# Replacements in a minibinder against a replication initiation protein

The target was the replication initiation protein from Enhydrobacter aerosaccus.

Target sequence: MYELNAYCGQQSSIIITKPNTLVEASCNLTMAEYDLITLAINKLYLQKSDSNQVIISVREFATANRVSSTYAYRVLKYCAESLPNKKLAVTLYKDLSAENTDELLVVRPNHSKYKTIATECHWVQNATYVEQTGFITLYFSDLVGHIISNTG

Starting binder sequence: SREELKELFKEAFRELEQVFKHLKESARRRFKDGEERRDVIRVLDRLYEFFRKELEKLEREYLS

A model of the two together, with the target as the first chain:
């Protein structure tokens, strides 16, 4: 049985920093979120429907990941709150105050004079867990859902 | 400089590859059924190609 904090801990994020320009690739899923997402991907793939919606029970999660139903319940509740905030991203940050684009300044993304140039998607647009049902309902983002449905 | 930006993009491509290598390694640890594992890896490969193409577009815009 995994400890919940270790299991839900932050996964990898990679940041590249140079003068004038910051290029970044990141995926910030926890291990629990990854386990849920990959189970959900597989389930949606097998459904062969045009819906981006998948429903996963506590029992399904527990069986697939060989954990207790009590632990699976806690993981799904956690993921319903956290997963809609999670992204896969490739981002370029550029200092817009530079007078000559040949002299670009590396800046952290938290101040207003810099432009972010990004491509990103959320894994899910919505995740709903109803306390008394033992189900999580996931609605994949349009991009991710499209890729799952069109993977042959 | 242009050469410095070229090196940034090379590093970004390398790091994108590492993100997806890590995700696929995690999938291999989590799925024991070969069919399920292959399906998830195929989806991850498709996501990788999408983000790689987006990074290539950025590279063309800034390096011509």
């Amino acid at each position: 049985m995994y400890e919940l904090n270790a299991y839900c801990g932050q996964q990898s994020s990679i940041i590249i920093t140079k003068p004038n320009t910051l290029v970044e690739a990141s995926c910030n899923l926890t291990m629990a979120e990854y386990d849920l997402i990959t189970l959900a991907i597989n389930k949606l793939y097998l459904q062969k429907s045009d819906s981006n919606q998948v429903i996963i029970s506590v029992r399904e999660f527990a069986t697939a990941n060989r954990v207790s139903s009590t632990y699976a319940y806690r993981v799904l509740k956690y993921c319903a709150e956290s997963l809609p905030n999670k992204k896969l991203a490739v981002t370029l940050y550029k200092d817009l105050s530079a007078e000559n684009t040949d002299e670009l300044l590396v800046v952290r993304p938290n101040h207003s004079k810099y432009k972010t140039i990004a491509t990103e998607c959320h894994w899910v647009q919505n995740a709903t867990y109803v306390e008394q049902t033992g189900f999580i309902t996931l609605y994949f983002s349009d991009l991710v859902g499209h890729i799952i449905s069109n993977t042959g | 400089s242009r050469e410095e930006l070229k090196e940034l993009f090379k590093e970004a491509f390398r790091e994108l590859e590492q993100v997806f290598k890590h995700l696929k390694e995690s999938a291999r640890r989590r799925f024991k059924d070969g069919e399920e594992r292959r399906d998830v890896i195929r989806v991850l490969d498709r996501l990788y190609e999408f983000f790689r193409k987006e990074l290539e577009k950025l590279e063309r815009e800034y390096l011509s």

Every binding outcome below was judged from the interface of a predicted structure, so structures and outcomes alike were computed, not measured.

## Round 1: F50->Y

Replacing F50 with tyrosine in the binder's second helix left predicted binding unchanged. The phenylalanine had rested against target L143, and the tyrosine kept that contact while also reaching target T119. The added hydroxyl seemed tolerated but brought no advantage, so the starting design remained the reference for comparison.

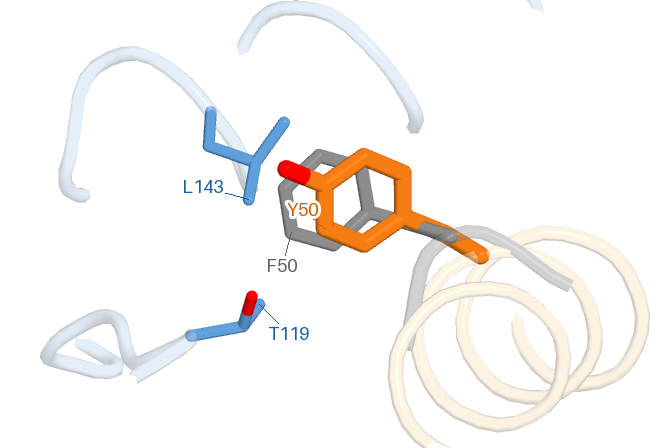
F50->Y beside target T119 and L143, with the old side chain in gray, the new one in orange and target residues in blue. The close-ups each come from a single predicted structure, whose polar contacts are dashed; the text counts only contacts that most of the models share.

## Round 2: L8->Q

Predicted binding improved with L8->Q, in the first helix. The leucine had touched target K18 and T21, whereas the glutamine lay against target L22 and V106. Farther away, binder F20 moved from target L88 to W123 and binder L58 met target T119, suggesting that the binder had settled differently. A polar amide may have suited a partly exposed position better than leucine did. This design became the reference.

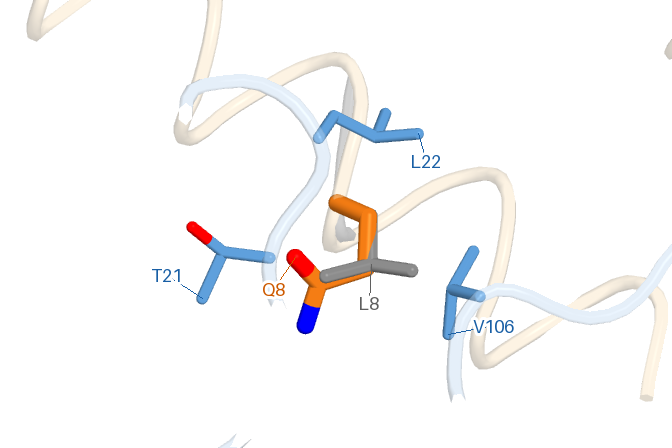
L8->Q with target T21, L22 and V106, the old binder superimposed on the new pose.

## Round 3: L5->F

L5->F, near the start of the first helix, made no difference to predicted binding. The leucine had only grazed target L92 and V106, and the larger ring found no lasting partner. Binder H22 lost a hydrogen bond to target Y34 without evident cost. The reference kept L5.

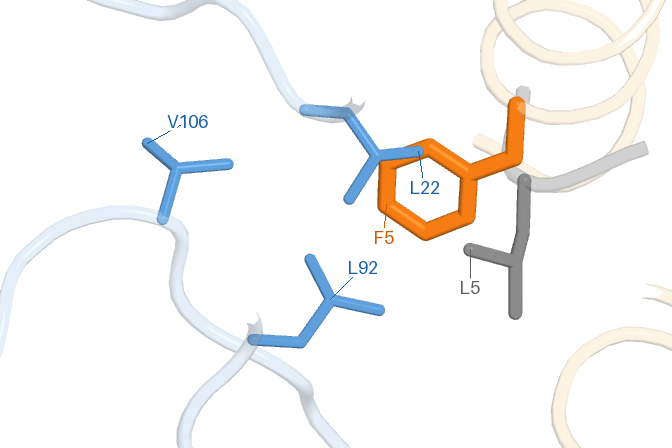
L5->F near target L22, L92 and V106.

## Round 4: R30->Q

The replacement R30->Q, at the end of the first helix, improved predicted binding. The arginine had contacted target D35 and L39 and formed hydrogen bonds to T38, N65 and the D35 backbone. Glutamine preserved the bonds to N65 and the D35 backbone while nestling against target D35, A64 and N65. Binder S26 also gained contact with target T38, although binder Q8, F9 and A12 lost contacts. The shorter, neutral amide probably fitted this polar site more closely, and it was carried forward.

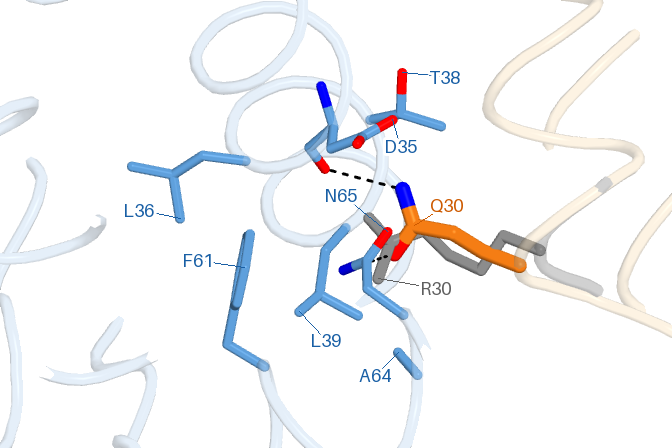
R30->Q among target D35, T38, L39, A64 and N65.

## Round 5: V40->L

With V40->L in the second helix, predicted binding improved. Valine had reached only target N42, but leucine, longer by a carbon, extended to target I41 as well, taking over a contact from binder V43. Binder L47 gained target I148, and a backbone hydrogen bond linked binder L23 with target T38. Better coverage of the hydrophobic I41 was a plausible cause. The reference now carried Q8, Q30 and L40.

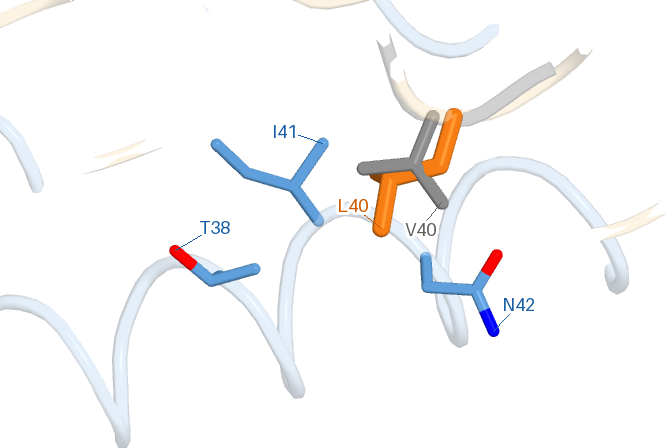
V40->L alongside target T38, I41 and N42.

## Round 6: L23->I

Predicted binding was reduced by L23->I in the first helix. Leucine had sat against target Y34, I37 and W123, with a backbone hydrogen bond to T38. Isoleucine retained only the aromatic partners, Y34 and W123. It has the same volume but branches nearer the backbone, which may have kept it from reaching I37. The replacement was dropped.

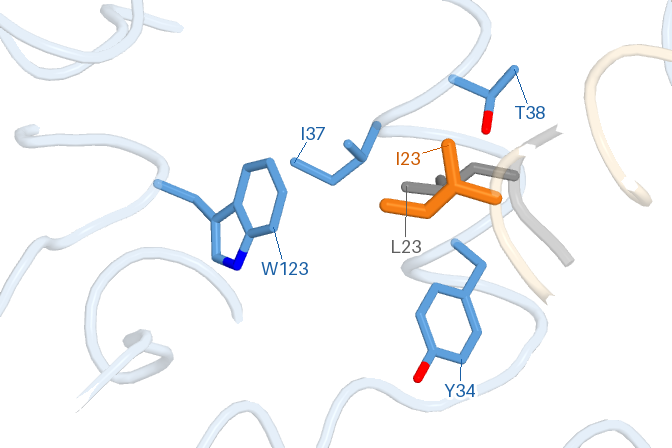
L23->I with target Y34, I37, T38 and W123.

## Round 7: E15->Q/L44->Y

Together, E15->Q/L44->Y, one in each helix, left predicted binding about the same. E15 had skimmed target A25, S26 and C27, while Q15 touched A25 and hydrogen-bonded to its backbone. Y44 kept the leucine's contact with target I41 and added a hydrogen bond to target T38. Binder L23, however, lost its links to target I37 and T38, so gains and losses may have cancelled. Neither replacement was kept.

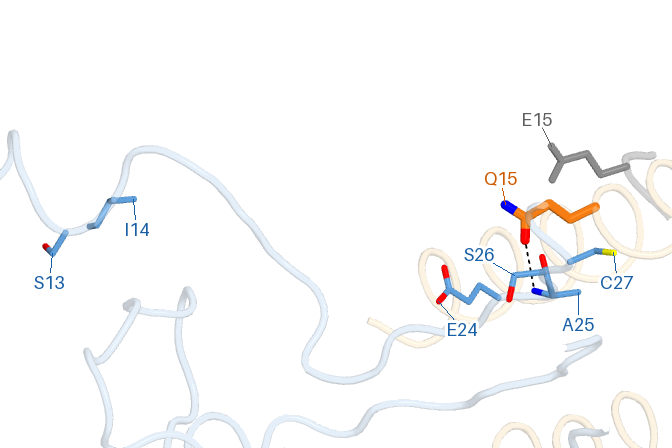
E15->Q near target E24, A25, S26 and C27.

## Round 8: L47->I

No change in predicted binding followed L47->I in the second helix. Leucine had covered target V144, I147 and I148, and isoleucine held the latter two. This hydrophobic patch apparently accepted either shape. L47 stayed in the reference.

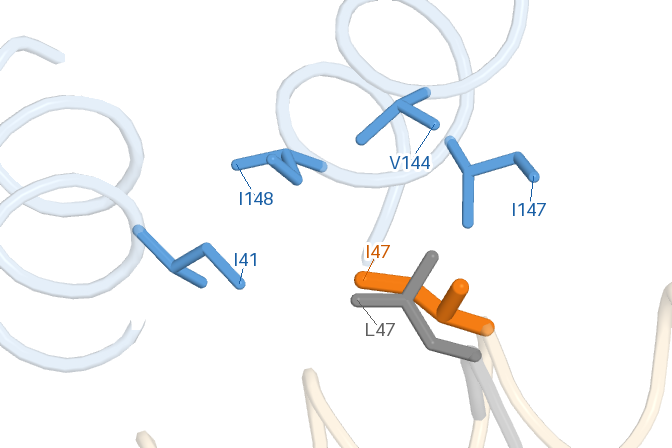
L47->I facing target I41, V144, I147 and I148.

## Round 9: K10->R

Predicted binding held steady after K10->R in the first helix. Neither side chain made a persistent contact with the target, and the positive charge was conserved, which probably explained the lack of effect. The reference stood.

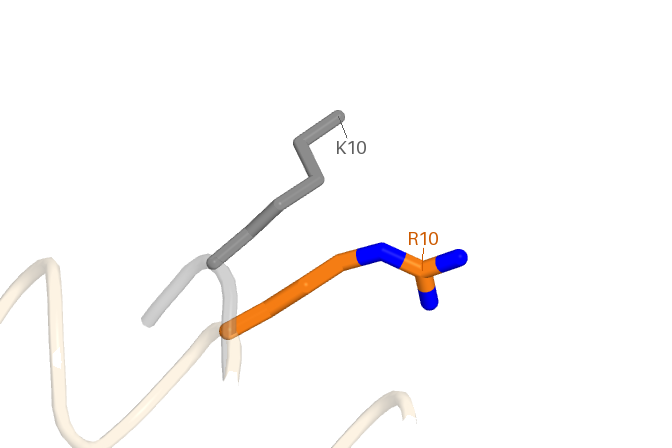
K10->R, with no target residue near enough to be shown.

## Round 10: D39->F

D39->F, early in the second helix, greatly reduced predicted binding. The aspartate had lain against target Y45, and the phenylalanine touched Y45, T151 and G152. Despite that wider reach, binder R42 lost its hydrogen bond to target Y45, and binder L47 parted from target I148. The ring may have crowded this polar edge, or the aspartate's charge may have helped position R42 one helical turn away. D39 was retained.

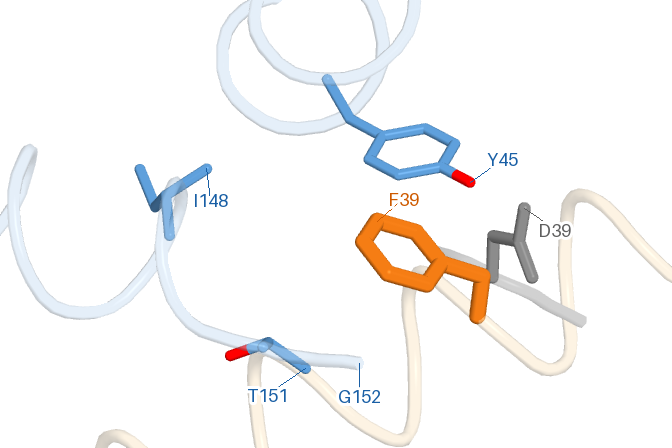
D39->F beside target Y45, I148, T151 and G152.

## Round 11: E11->L

The first-helix replacement E11->L left predicted binding unchanged. Glutamate had no stable target partner in the reference, and leucine found none either, so the extra hydrophobic surface presumably went unused. Binder F51 picked up target V144 without apparent benefit. The replacement was not adopted.

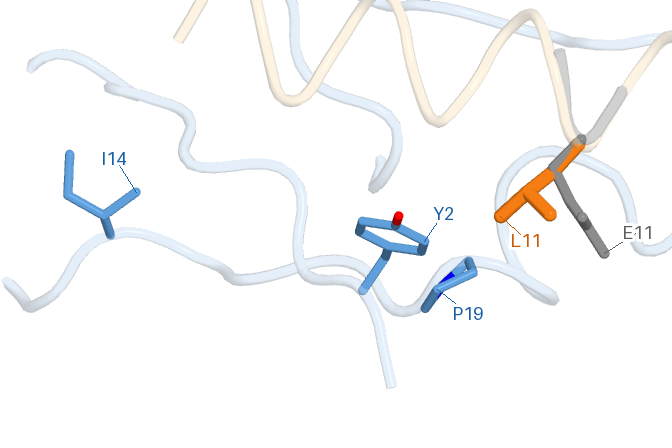
E11->L with target Y2, I14 and P19.

## Round 12: A27->Y

Predicted binding was sharply reduced when A27, late in the first helix, became tyrosine. Alanine had just brushed target T38, and tyrosine pressed against it more fully. Meanwhile binder R42, L47 and F51 lost their respective links to target G152, I148 and L143. A bulky ring in a tight space may have levered the second helix out of position. The reference kept its alanine.

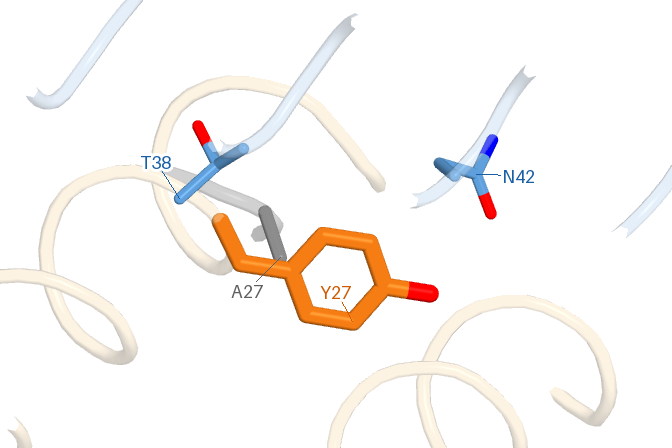
A27->Y next to target T38 and N42.

## Round 13: Q8->K

Q8->K in the first helix had no clear effect on predicted binding. By this stage the glutamine no longer held a consistent target contact. Lysine reached target V106, but one long polar side chain seemed to serve as well as another, and Q8 remained.

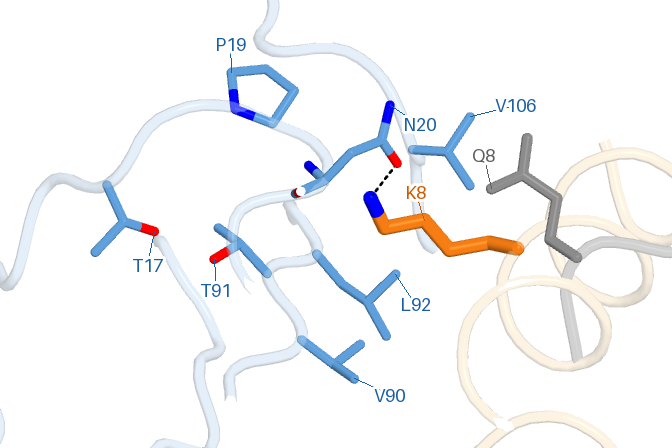
Q8->K near target P19, N20, L92 and V106.

## Round 14: E54->D

Shortening a second-helix side chain with E54->D left predicted binding where it was. Glutamate had made only glancing contact with target T119, and aspartate, with the same charge, had no regular partner. That contact evidently contributed little in the model. The reference was unaltered.

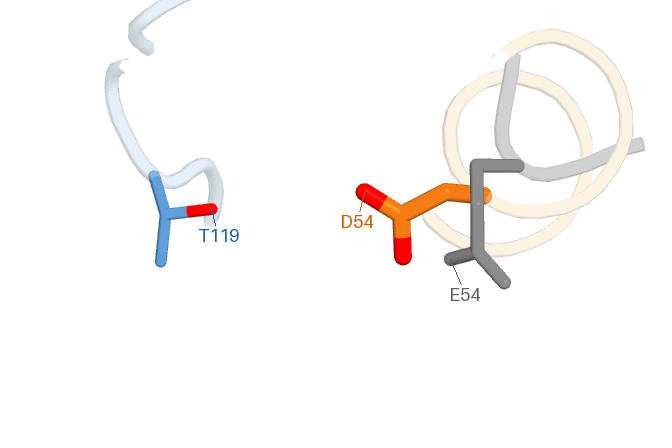
E54->D with target T119.

## Round 15: Q8->E

Predicted binding was unchanged by Q8->E. Neither residue engaged the target steadily, and no contacts shifted elsewhere. Neutral, positive and negative side chains had now performed alike at this first-helix position, suggesting that charge mattered little there. Glutamine was kept.

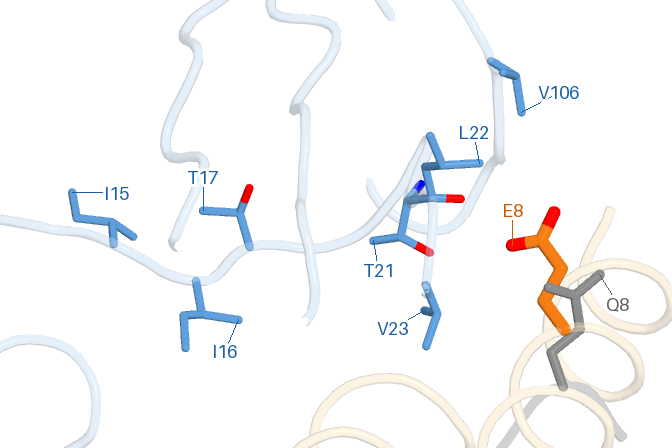
Q8->E near target T21, L22, V23 and V106.

## Round 16: Q8->W/A27->T

The first-helix pair Q8->W/A27->T greatly reduced predicted binding. Tryptophan, like glutamine, found no durable contact, while threonine lightly touched target N42 as well as the alanine's neighbor, target T38. Hydrogen bonds disappeared between binder L23 and target T38, and between binder R42 and target Y45 and G152. Crowding at position 27 would agree with round 12, but the tryptophan could also have contributed, and the effects could not be separated. Both were discarded.

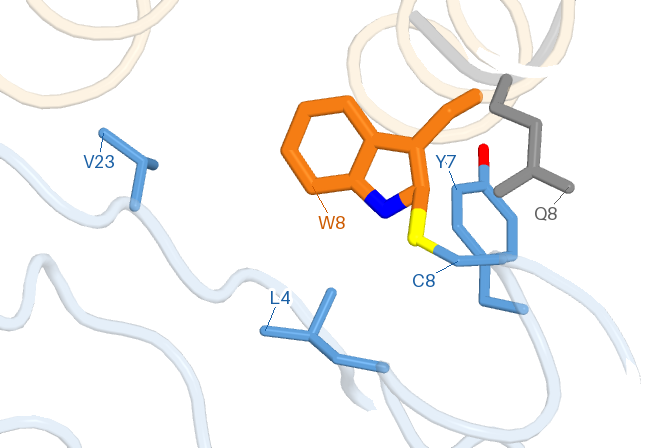
Q8->W with target L4, Y7, C8 and V23, the old binder superimposed on the new pose.

## Round 17: L23->F/R46->A

The pair L23->F/R46->A improved predicted binding. In the first helix, phenylalanine kept the leucine's contacts with target Y34, I37 and W123 and extended to L29, though the backbone hydrogen bond to T38 was lost. In the second, alanine still touched target T151 but gave up the arginine's contact with I147 and hydrogen bond to the N150 backbone. The ring may have filled its hydrophobic, partly aromatic pocket more completely, and alanine is a good helix former, but neither replacement was tested alone. Both entered the reference.

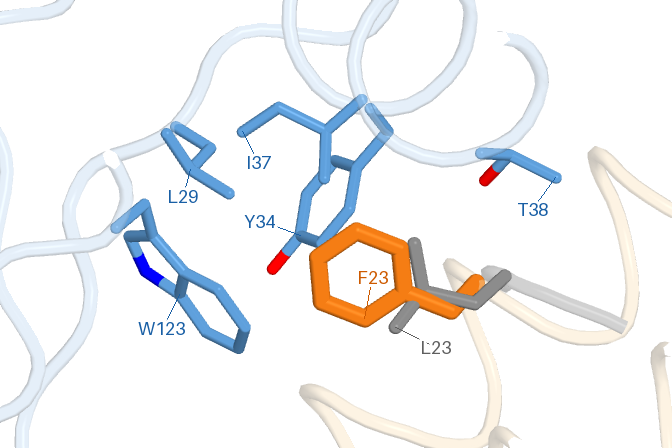
L23->F among target L29, Y34, I37, T38 and W123.

## Round 18: F9->S/Q30->E

With F9->S/Q30->E, both in the first helix, predicted binding was reduced. Serine lost the hydrophobic contact that F9 had made with target V23. Glutamate kept the hydrogen bond to target N65 but lost the one to the D35 backbone, having no amide to donate it, and brought a negative charge close to the acidic D35. Either change could have accounted for the result, and neither was carried forward.

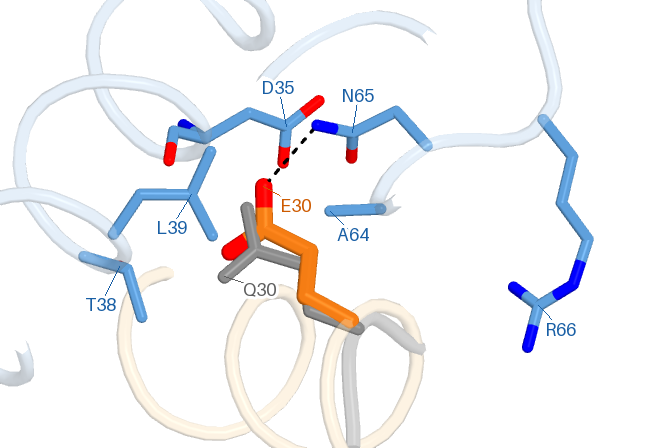
Q30->E beside target D35, L39, A64 and N65.

## The final design

The best design was the reference from round 17, carrying L8->Q/L23->F/Q30/L40/A46 changes, that is, L8->Q/L23->F/R30->Q/V40->L/R46->A relative to the start. Its predicted binding was greatly improved over the starting binder, and its interface was modelled with confidence.

Final binder sequence: SREELKEQFKEAFRELEQVFKHFKESARRQFKDGEERRDLIRVLDALYEFFRKELEKLEREYLS

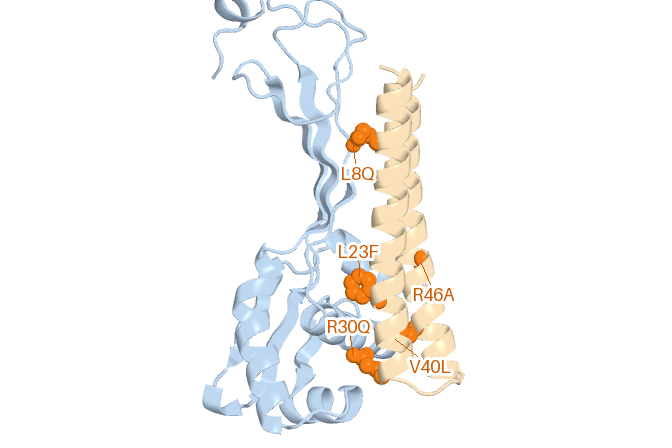
The whole final complex, with the target in pale blue, the binder in pale orange and side chains that differ from the start as orange spheres.

## What the predictions favored

The predictions favored a hydrophobic face spanning both binder helices. At binder position 23, phenylalanine, introduced together with A46, occupied the pocket of target L29, Y34, I37 and W123, with binder F20 also against W123. Leucine at position 40 reached target I41 where valine fell short. Binder V43, L47 and F50 covered the target's helical patch of L143, V144, I147 and I148, while binder F51, L55, L58 and Y62 followed the strand residues L88, V90 and L92. Of that second-helix stretch, only positions 47 and 50 were varied, and each tolerated a close relative.

The polar part of the interface favored neutral glutamine at binder position 30, able to hydrogen-bond with target N65 and the D35 backbone. It also favored keeping a small alanine at position 27, near target T38, and aspartate at position 39, beside target Y45. Position 8 did best with a polar side chain, charged or not, while the replacements at peripheral positions 5, 10, 11 and 54 offered nothing.

The predictions argued most strongly against aromatic bulk at binder positions 27 and 39, even when it added contacts, and also against isoleucine at 23. Less certainly, because they were tried only in pairs, they disfavored tryptophan at 8 with threonine at 27, and serine at 9 with a negative charge at 30 beside target D35.